Substitutions in a minibinder against the phage lambda side tail fibre

The target is side tail fibre-repeat-2 of Stf, from bacteriophage lambda.

Target sequence: MTTYYVNELSGLYSLPVVKPSATTGVGGRLRRYSGSITLNTQTTADTIVVAQIPAGADFAFGVITSSVSLGTSTVAIGYAGATGAYRAAATFTATDTPTPFGVTAAVKAAPLLTEQQVFITIGVASLPASGTLVVDLYFANV

Starting binder sequence: HHELRRRYYRLRRRLRRLLRRLSPGDRKFRRIARDNIEDFRDEFRYIMNSPMSSRERRRRLRELLAMMMALRMAIRMWIEQSQ

Folding the sequences together gives this model.
């Protein structure tokens, strides 16, 4: 069992990548939490941490993009105790085609009470040996 | 500069049209979408009116457009999932 971290979590990212608004707007503004992973035959026993989402954040939607088809592997996106909370386990075979995802319950949920680690769970088969998988999570923050 | 500006106006018009199609039951997401569409306008005005290099202006416009396209995908997804 190996825990993989997206390149953006290697200790260099202390702030969200999404450009801050120049306005004095209040809650409801989207922030993008982006994680990329180099595909290297990660197995169904492996975990890929995508982002750490602060308390108070409110899920809006996600976008998944891959440079290669993930084949028969399933990808779920969620957190401990609910690995499909943001994306139910499903294949993803489109290439270079950003694809939105979101579970109705997640968009209707209350803002997070505590910081949340979001990760990818792999099912059915190992991920491909090469390529890049990108997961963008959009949360409304205050 | 001219092409990115035209894309902004086209995307804004599309986003506003799509916003009207969101279900009343999606109150939270509709508020998020509406507020961000207005934030995009404020950001656009800032980018176009502030002194900066041509390279920096194009970079910021491309980032803004990427965010707008992501929101468009999200609104269409939630419209489809609601009805």

Every structure and outcome here is a computed prediction, not a measurement.

We begin with W78H. The binder's W78, in helix 3, hydrogen-bonds to the backbone of the target's A60 and lies against G102, V103, T104 and V107. The W78H variant probably binds far less strongly. No reliable pose emerges, perhaps because histidine is too small to cover that surface.

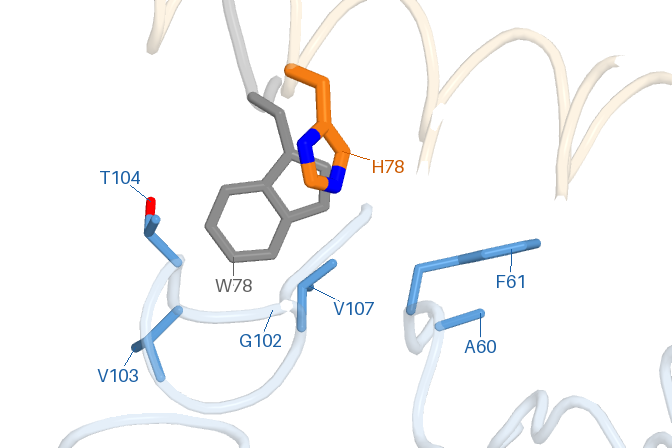
W78H near target A60, G102, V103, T104 and V107, with the old side chain gray, the new one orange and target residues blue. Dashes in these pictures mark polar contacts in a single prediction; the text goes by what most predictions agree on, which may be fewer bonds.

Next is D39L, in helix 2, where the binder's aspartate forms a salt bridge with the target's R29. The predicted verdict is a large gain, and this becomes the best design so far. Leucine gives up the bridge but still rests against R29. An exposed ion pair may be worth less here than nonpolar contact with arginine's long stem.

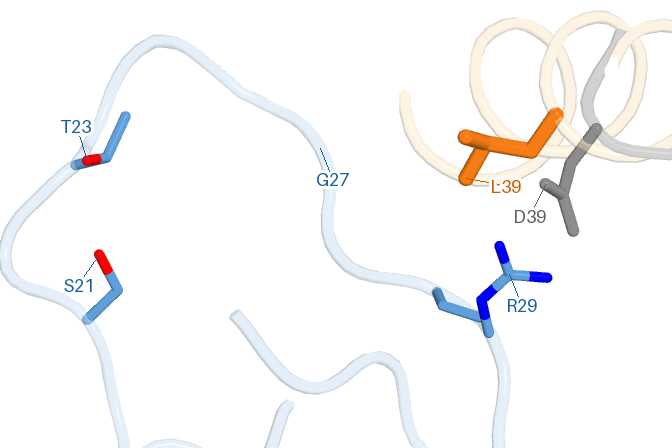
D39L near target S21, T23, G27 and R29.

The binder's I32, in helix 2, sits against the target's L30 and A140. I32Q may render the binder much less potent at binding than the best design so far. The model finds no convincing pose, plausibly because a polar amide suits these nonpolar neighbors poorly.

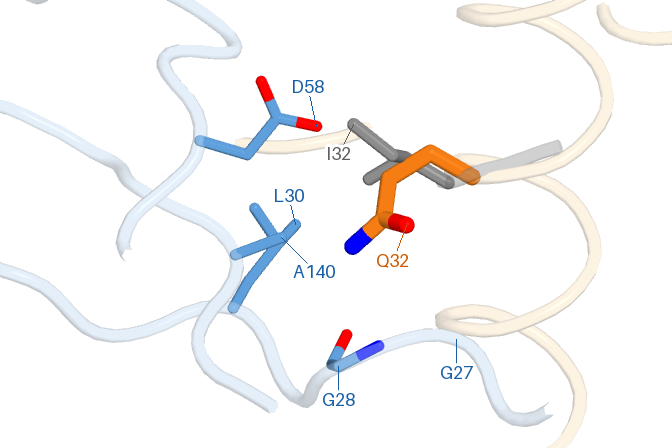
I32Q laid onto the earlier design's pose, near target L30, D58 and A140.

M73I changes a helix 3 methionine that touches the target's V63, P98 and P100. For this design, predicted association is strongly disfavored. Isoleucine misses P98 and the pose shifts: the binder's I32 reaches target A60, but its F29 and W78 lose their hold there. Methionine's flexible reach seems to matter.

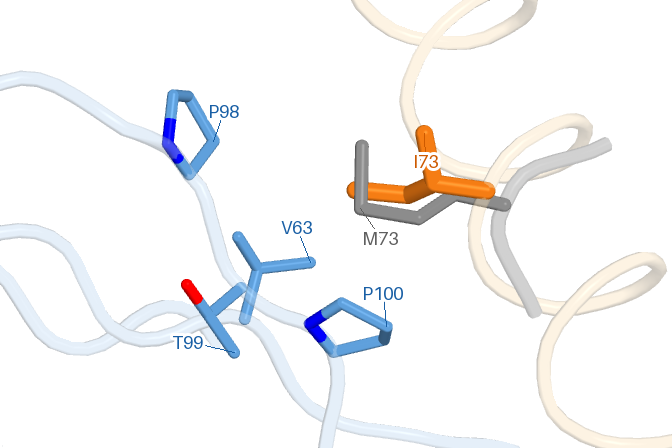
M73I near target V63, P98 and P100.

The binder's N36, in helix 2, hydrogen-bonds to the backbone of the target's G28 and L30 and nestles against R29 and L30. Here we examine N36Q, and modelled binding is greatly diminished. Glutamine keeps only the L30 contacts, and the binder moves. The extra carbon probably puts the amide out of register with the backbone.

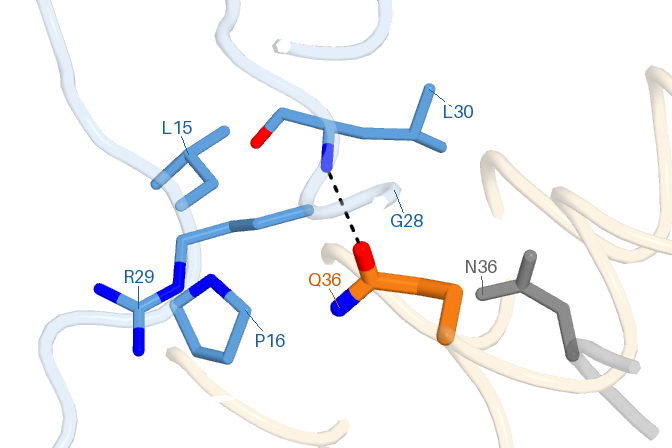
N36Q near target G28, R29 and L30.

W78N returns to the binder tryptophan that spans the target's A60, G102 to T104, and V107. Modelling suggests that the binder loses affinity. Asparagine touches only V103, and the pose shifts. Like histidine, it presumably cannot replace the broad ring, though the contacts do not explain why it costs less.

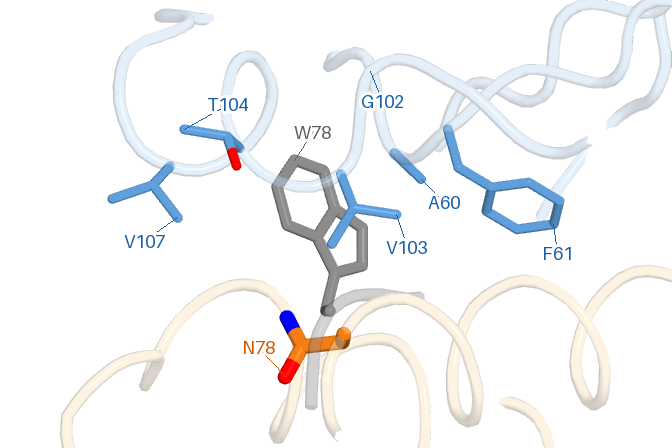
W78N near target A60, G102, V103, T104 and V107.

Now take K28L with I32M, both in helix 2. The binder's K28 forms a salt bridge with the target's D58, hydrogen-bonds to the backbone of V107 and A109, and touches K108, while its I32 meets target L30 and A140. This variant probably binds much less strongly. In a shifted pose, leucine keeps only K108, and methionine trades A140 for A60 and F61. Losing lysine's polar bonds is a likely cost, but either substitution could contribute.

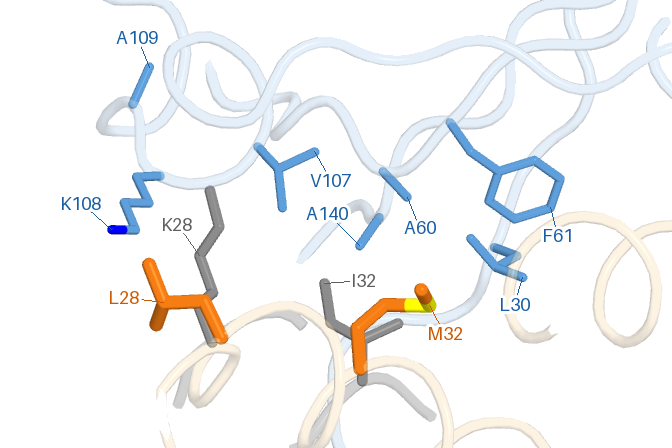
K28L and I32M near target L30, A60, F61, K108, A109 and A140.

M73V again replaces the binder methionine lying across the target's V63, P98 and P100. The computed verdict is a large loss. Valine reaches only P100 and the binder shifts, suggesting that a short, branched side chain cannot span this patch.

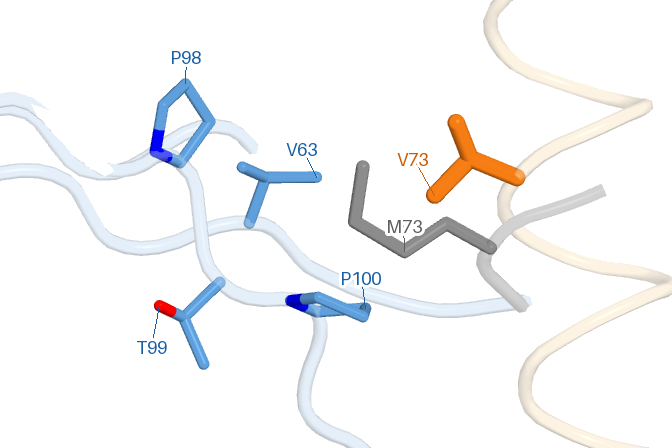
M73V near target V63, P98 and P100.

L39M and E43F come together in helix 2, where the binder's L39 leans on the target's R29 and its E43 only grazes that arginine. The pair may make the binder far less potent at binding. Methionine keeps R29 and adds target T24, while phenylalanine finds target L12. These added contacts do not explain the loss, and we cannot assign it to either substitution.

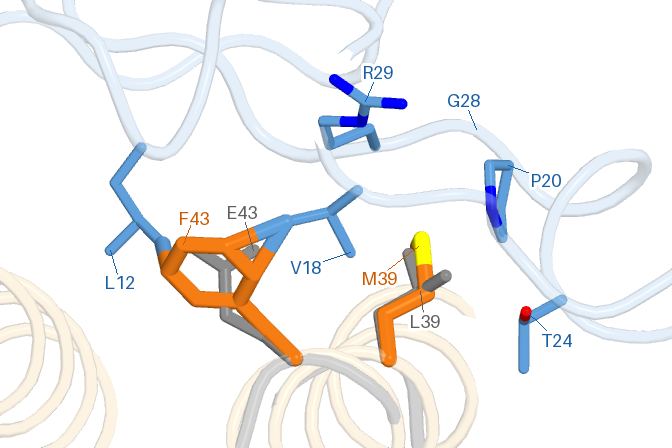
L39M and E43F, with the old binder laid onto the new pose, near target L12, T24 and R29.

A74M lengthens a helix 3 alanine that sits against the target's F61. Predicted association is disfavored relative to the best design so far. Methionine still touches F61, but the pose shifts and the binder's K28 rearranges its contacts. The extra bulk probably pushes the helix out of place.

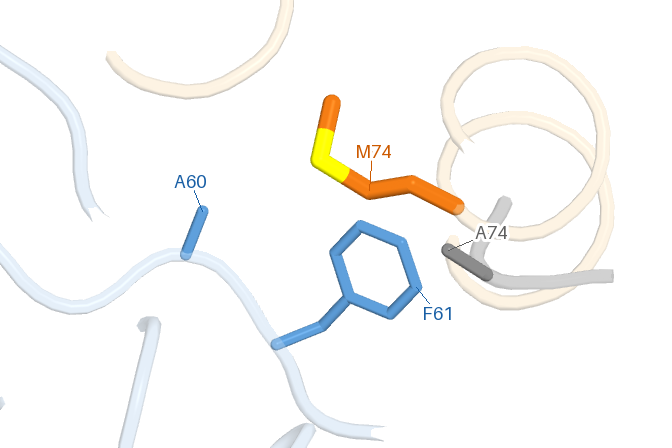
A74M near target A60 and F61.

With M73F we examine an aromatic ring where the binder's methionine meets the target's V63, P98 and P100. Computed binding is sharply diminished. Phenylalanine contacts only P100, and the binder's F29 loses target A60. Together with isoleucine and valine, this suggests that the site needs a slender, flexible shape as well as hydrophobicity.

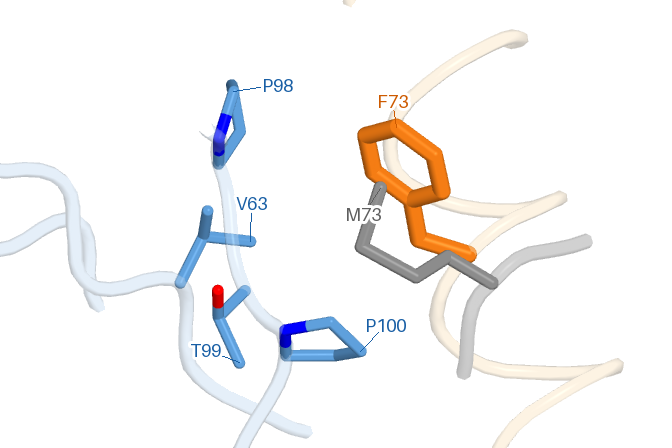
M73F near target V63, P98 and P100.

K28F replaces the binder lysine that pairs with the target's D58 and bonds to the backbone of V107 and A109. Modelling suggests a large loss of affinity, with no dependable pose. Phenylalanine, like leucine, offers neither charge nor side-chain hydrogen bonds, which this position appears to need.

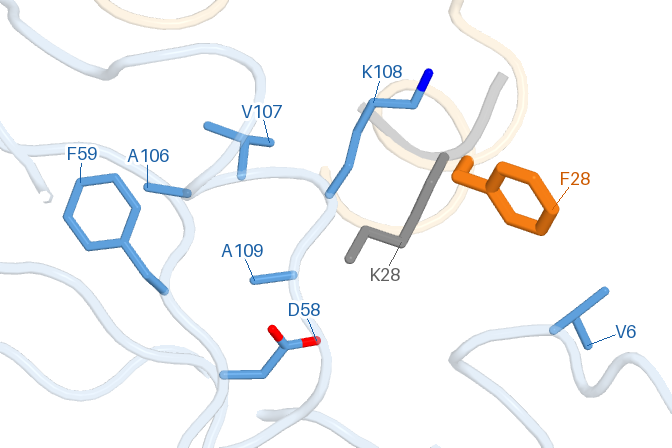
K28F near target D58, V107, K108 and A109.

The next design combines E43M and M77Q. The binder's E43 brushes the target's R29, and its M77, in helix 3, covers target P100 and F101. This variant probably binds far more weakly, and no credible pose is found. A polar group on that nonpolar patch could be responsible, but M77Q is not tested alone.

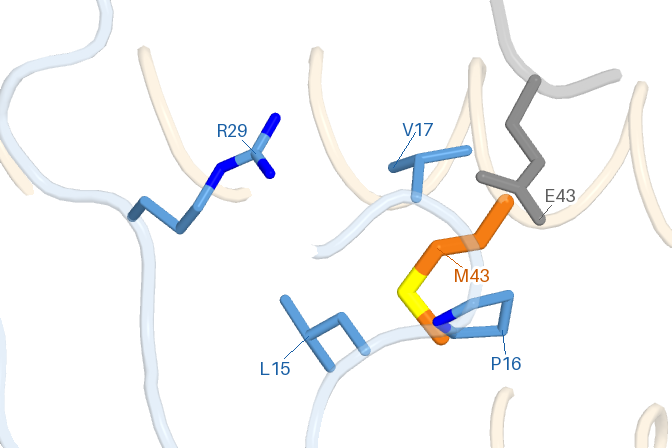
E43M near target L15, P16, V17 and R29.

L71E and Q81Y both lie in helix 3. The binder's L71 only skims the target's L30 and F61, and its Q81 lightly touches target G102 and T104. The predicted verdict is a large loss, without a trustworthy pose. A charge beside nonpolar residues, a bulky tyrosine, or both could be the cause.

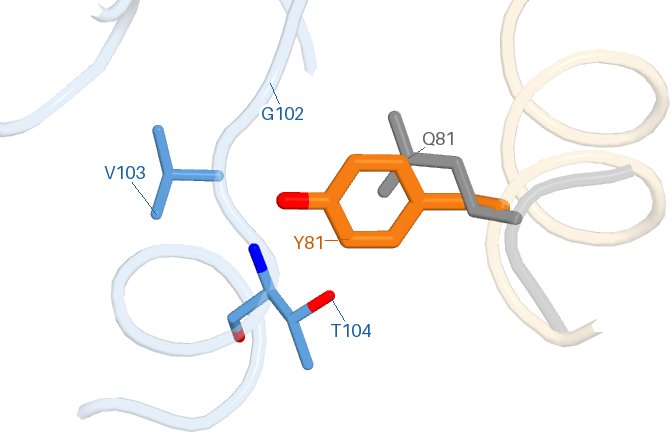
Q81Y laid onto the earlier design's pose, near target G102, V103 and T104.

The binder's D35, in helix 2, hydrogen-bonds to the backbone of the target's G27. D35P may leave the binder much less potent at binding. Proline scarcely reaches G27, the pose shifts, and the binder's K28 loses its bond to target A109. Besides removing a hydrogen bond, proline likely distorts the helix.

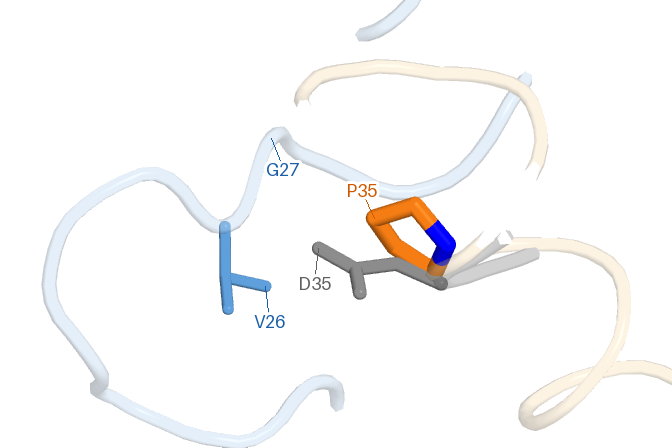
D35P, with the old binder laid onto the new pose, near target V26 and G27.

Now consider Y46K with A70T. The binder's Y46, in helix 2, has no lasting target contact, and its A70, in helix 3, sits against the target's F61 and Y138. Predicted association is favored, and both substitutions enter the best design so far. Lysine likewise makes no stable contact, while threonine keeps both aromatic partners in a shifted pose. Threonine may fill the space better, but neither substitution can be credited alone.

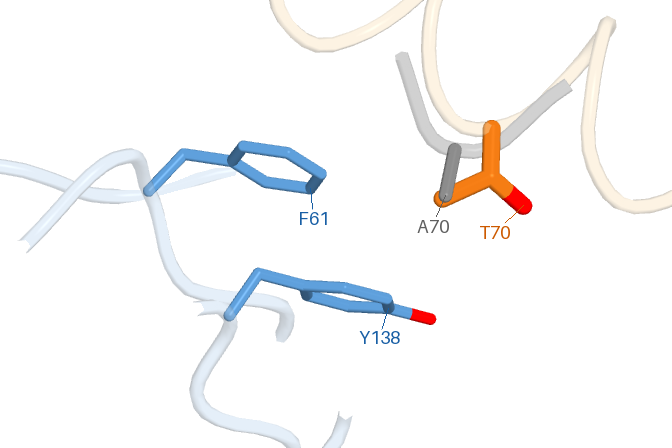
A70T near target F61 and Y138.

We next examine D26M, in a binder loop where the aspartate just brushes the target's K108. Modelled binding is enhanced, so this becomes the best design so far. Methionine settles against target V107, probably extending the nonpolar contact that the binder's F29 and W78 already make there.

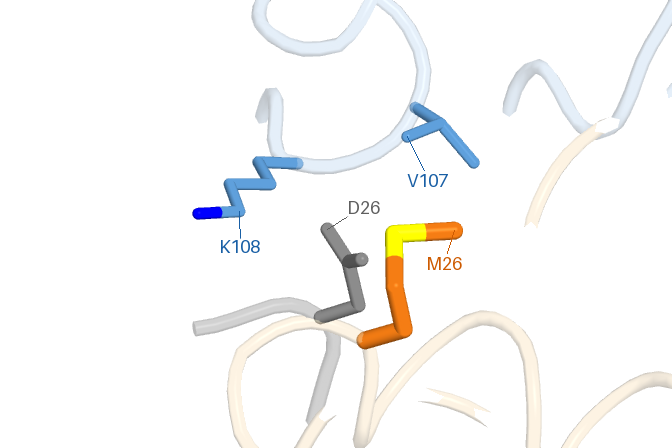
D26M near target V107 and K108.

A74L replaces the small binder residue facing the target's F61. Modelling suggests that the binder loses a great deal of affinity, and it yields no reliable pose. As with methionine, there seems to be too little room, and branched leucine may be harder still to accommodate.

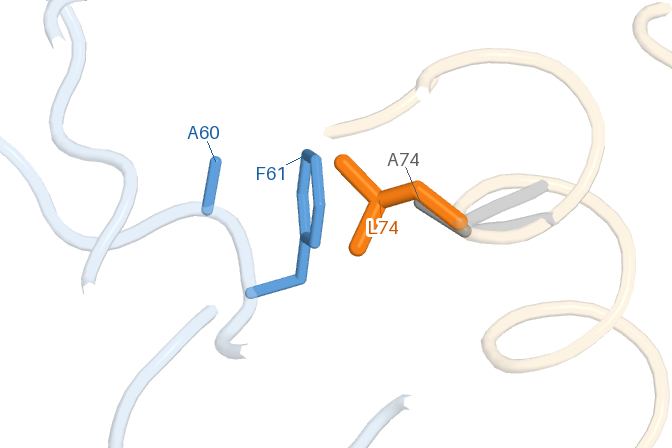
A74L laid onto the earlier design's pose, near target A60 and F61.

The best design overall carries D26M, D39L, Y46K and A70T. It is predicted to bind far better than the starting design, with a confidently modelled interface.

Final binder sequence: HHELRRRYYRLRRRLRRLLRRLSPGMRKFRRIARDNIELFRDEFRKIMNSPMSSRERRRRLRELLAMMMTLRMAIRMWIEQSQ

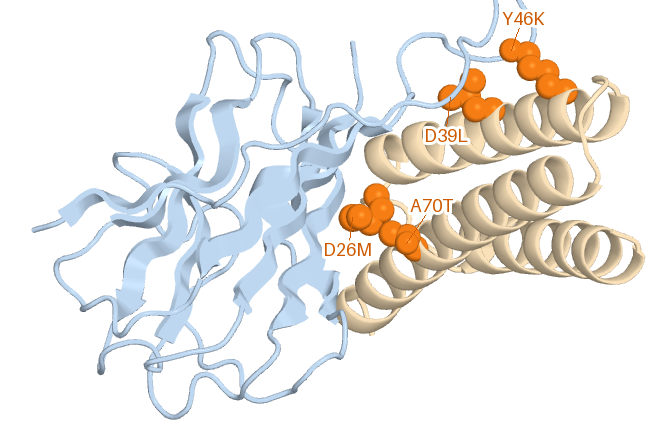
The final complex, with the target pale blue, the binder pale orange and side chains that differ from the start as orange spheres.

So what does this target want? The predictions favor a closely fitted nonpolar surface on binder helices 2 and 3: isoleucine at 32 against the target's L30 and A140, flexible methionine at 73 over V63 and P100, small alanine at 74 against F61, and broad tryptophan at 78 across G102 to T104 and V107. Binder F29 and M77 complete that surface, though neither is tested alone.

They also favor precisely placed polar groups: lysine at binder position 28 for the target's D58 and A109 backbone, and asparagine at 36 for the G28 and L30 backbone. The predicted gains come from leucine at 39 against target R29, methionine at 26 against target V107, and threonine at 70 together with lysine at 46.

The predictions argue against making binder position 32 polar, removing the charge at 28, lengthening 36, putting branched or aromatic residues at 73, enlarging 74, shrinking 78, or placing proline at 35 within the helix.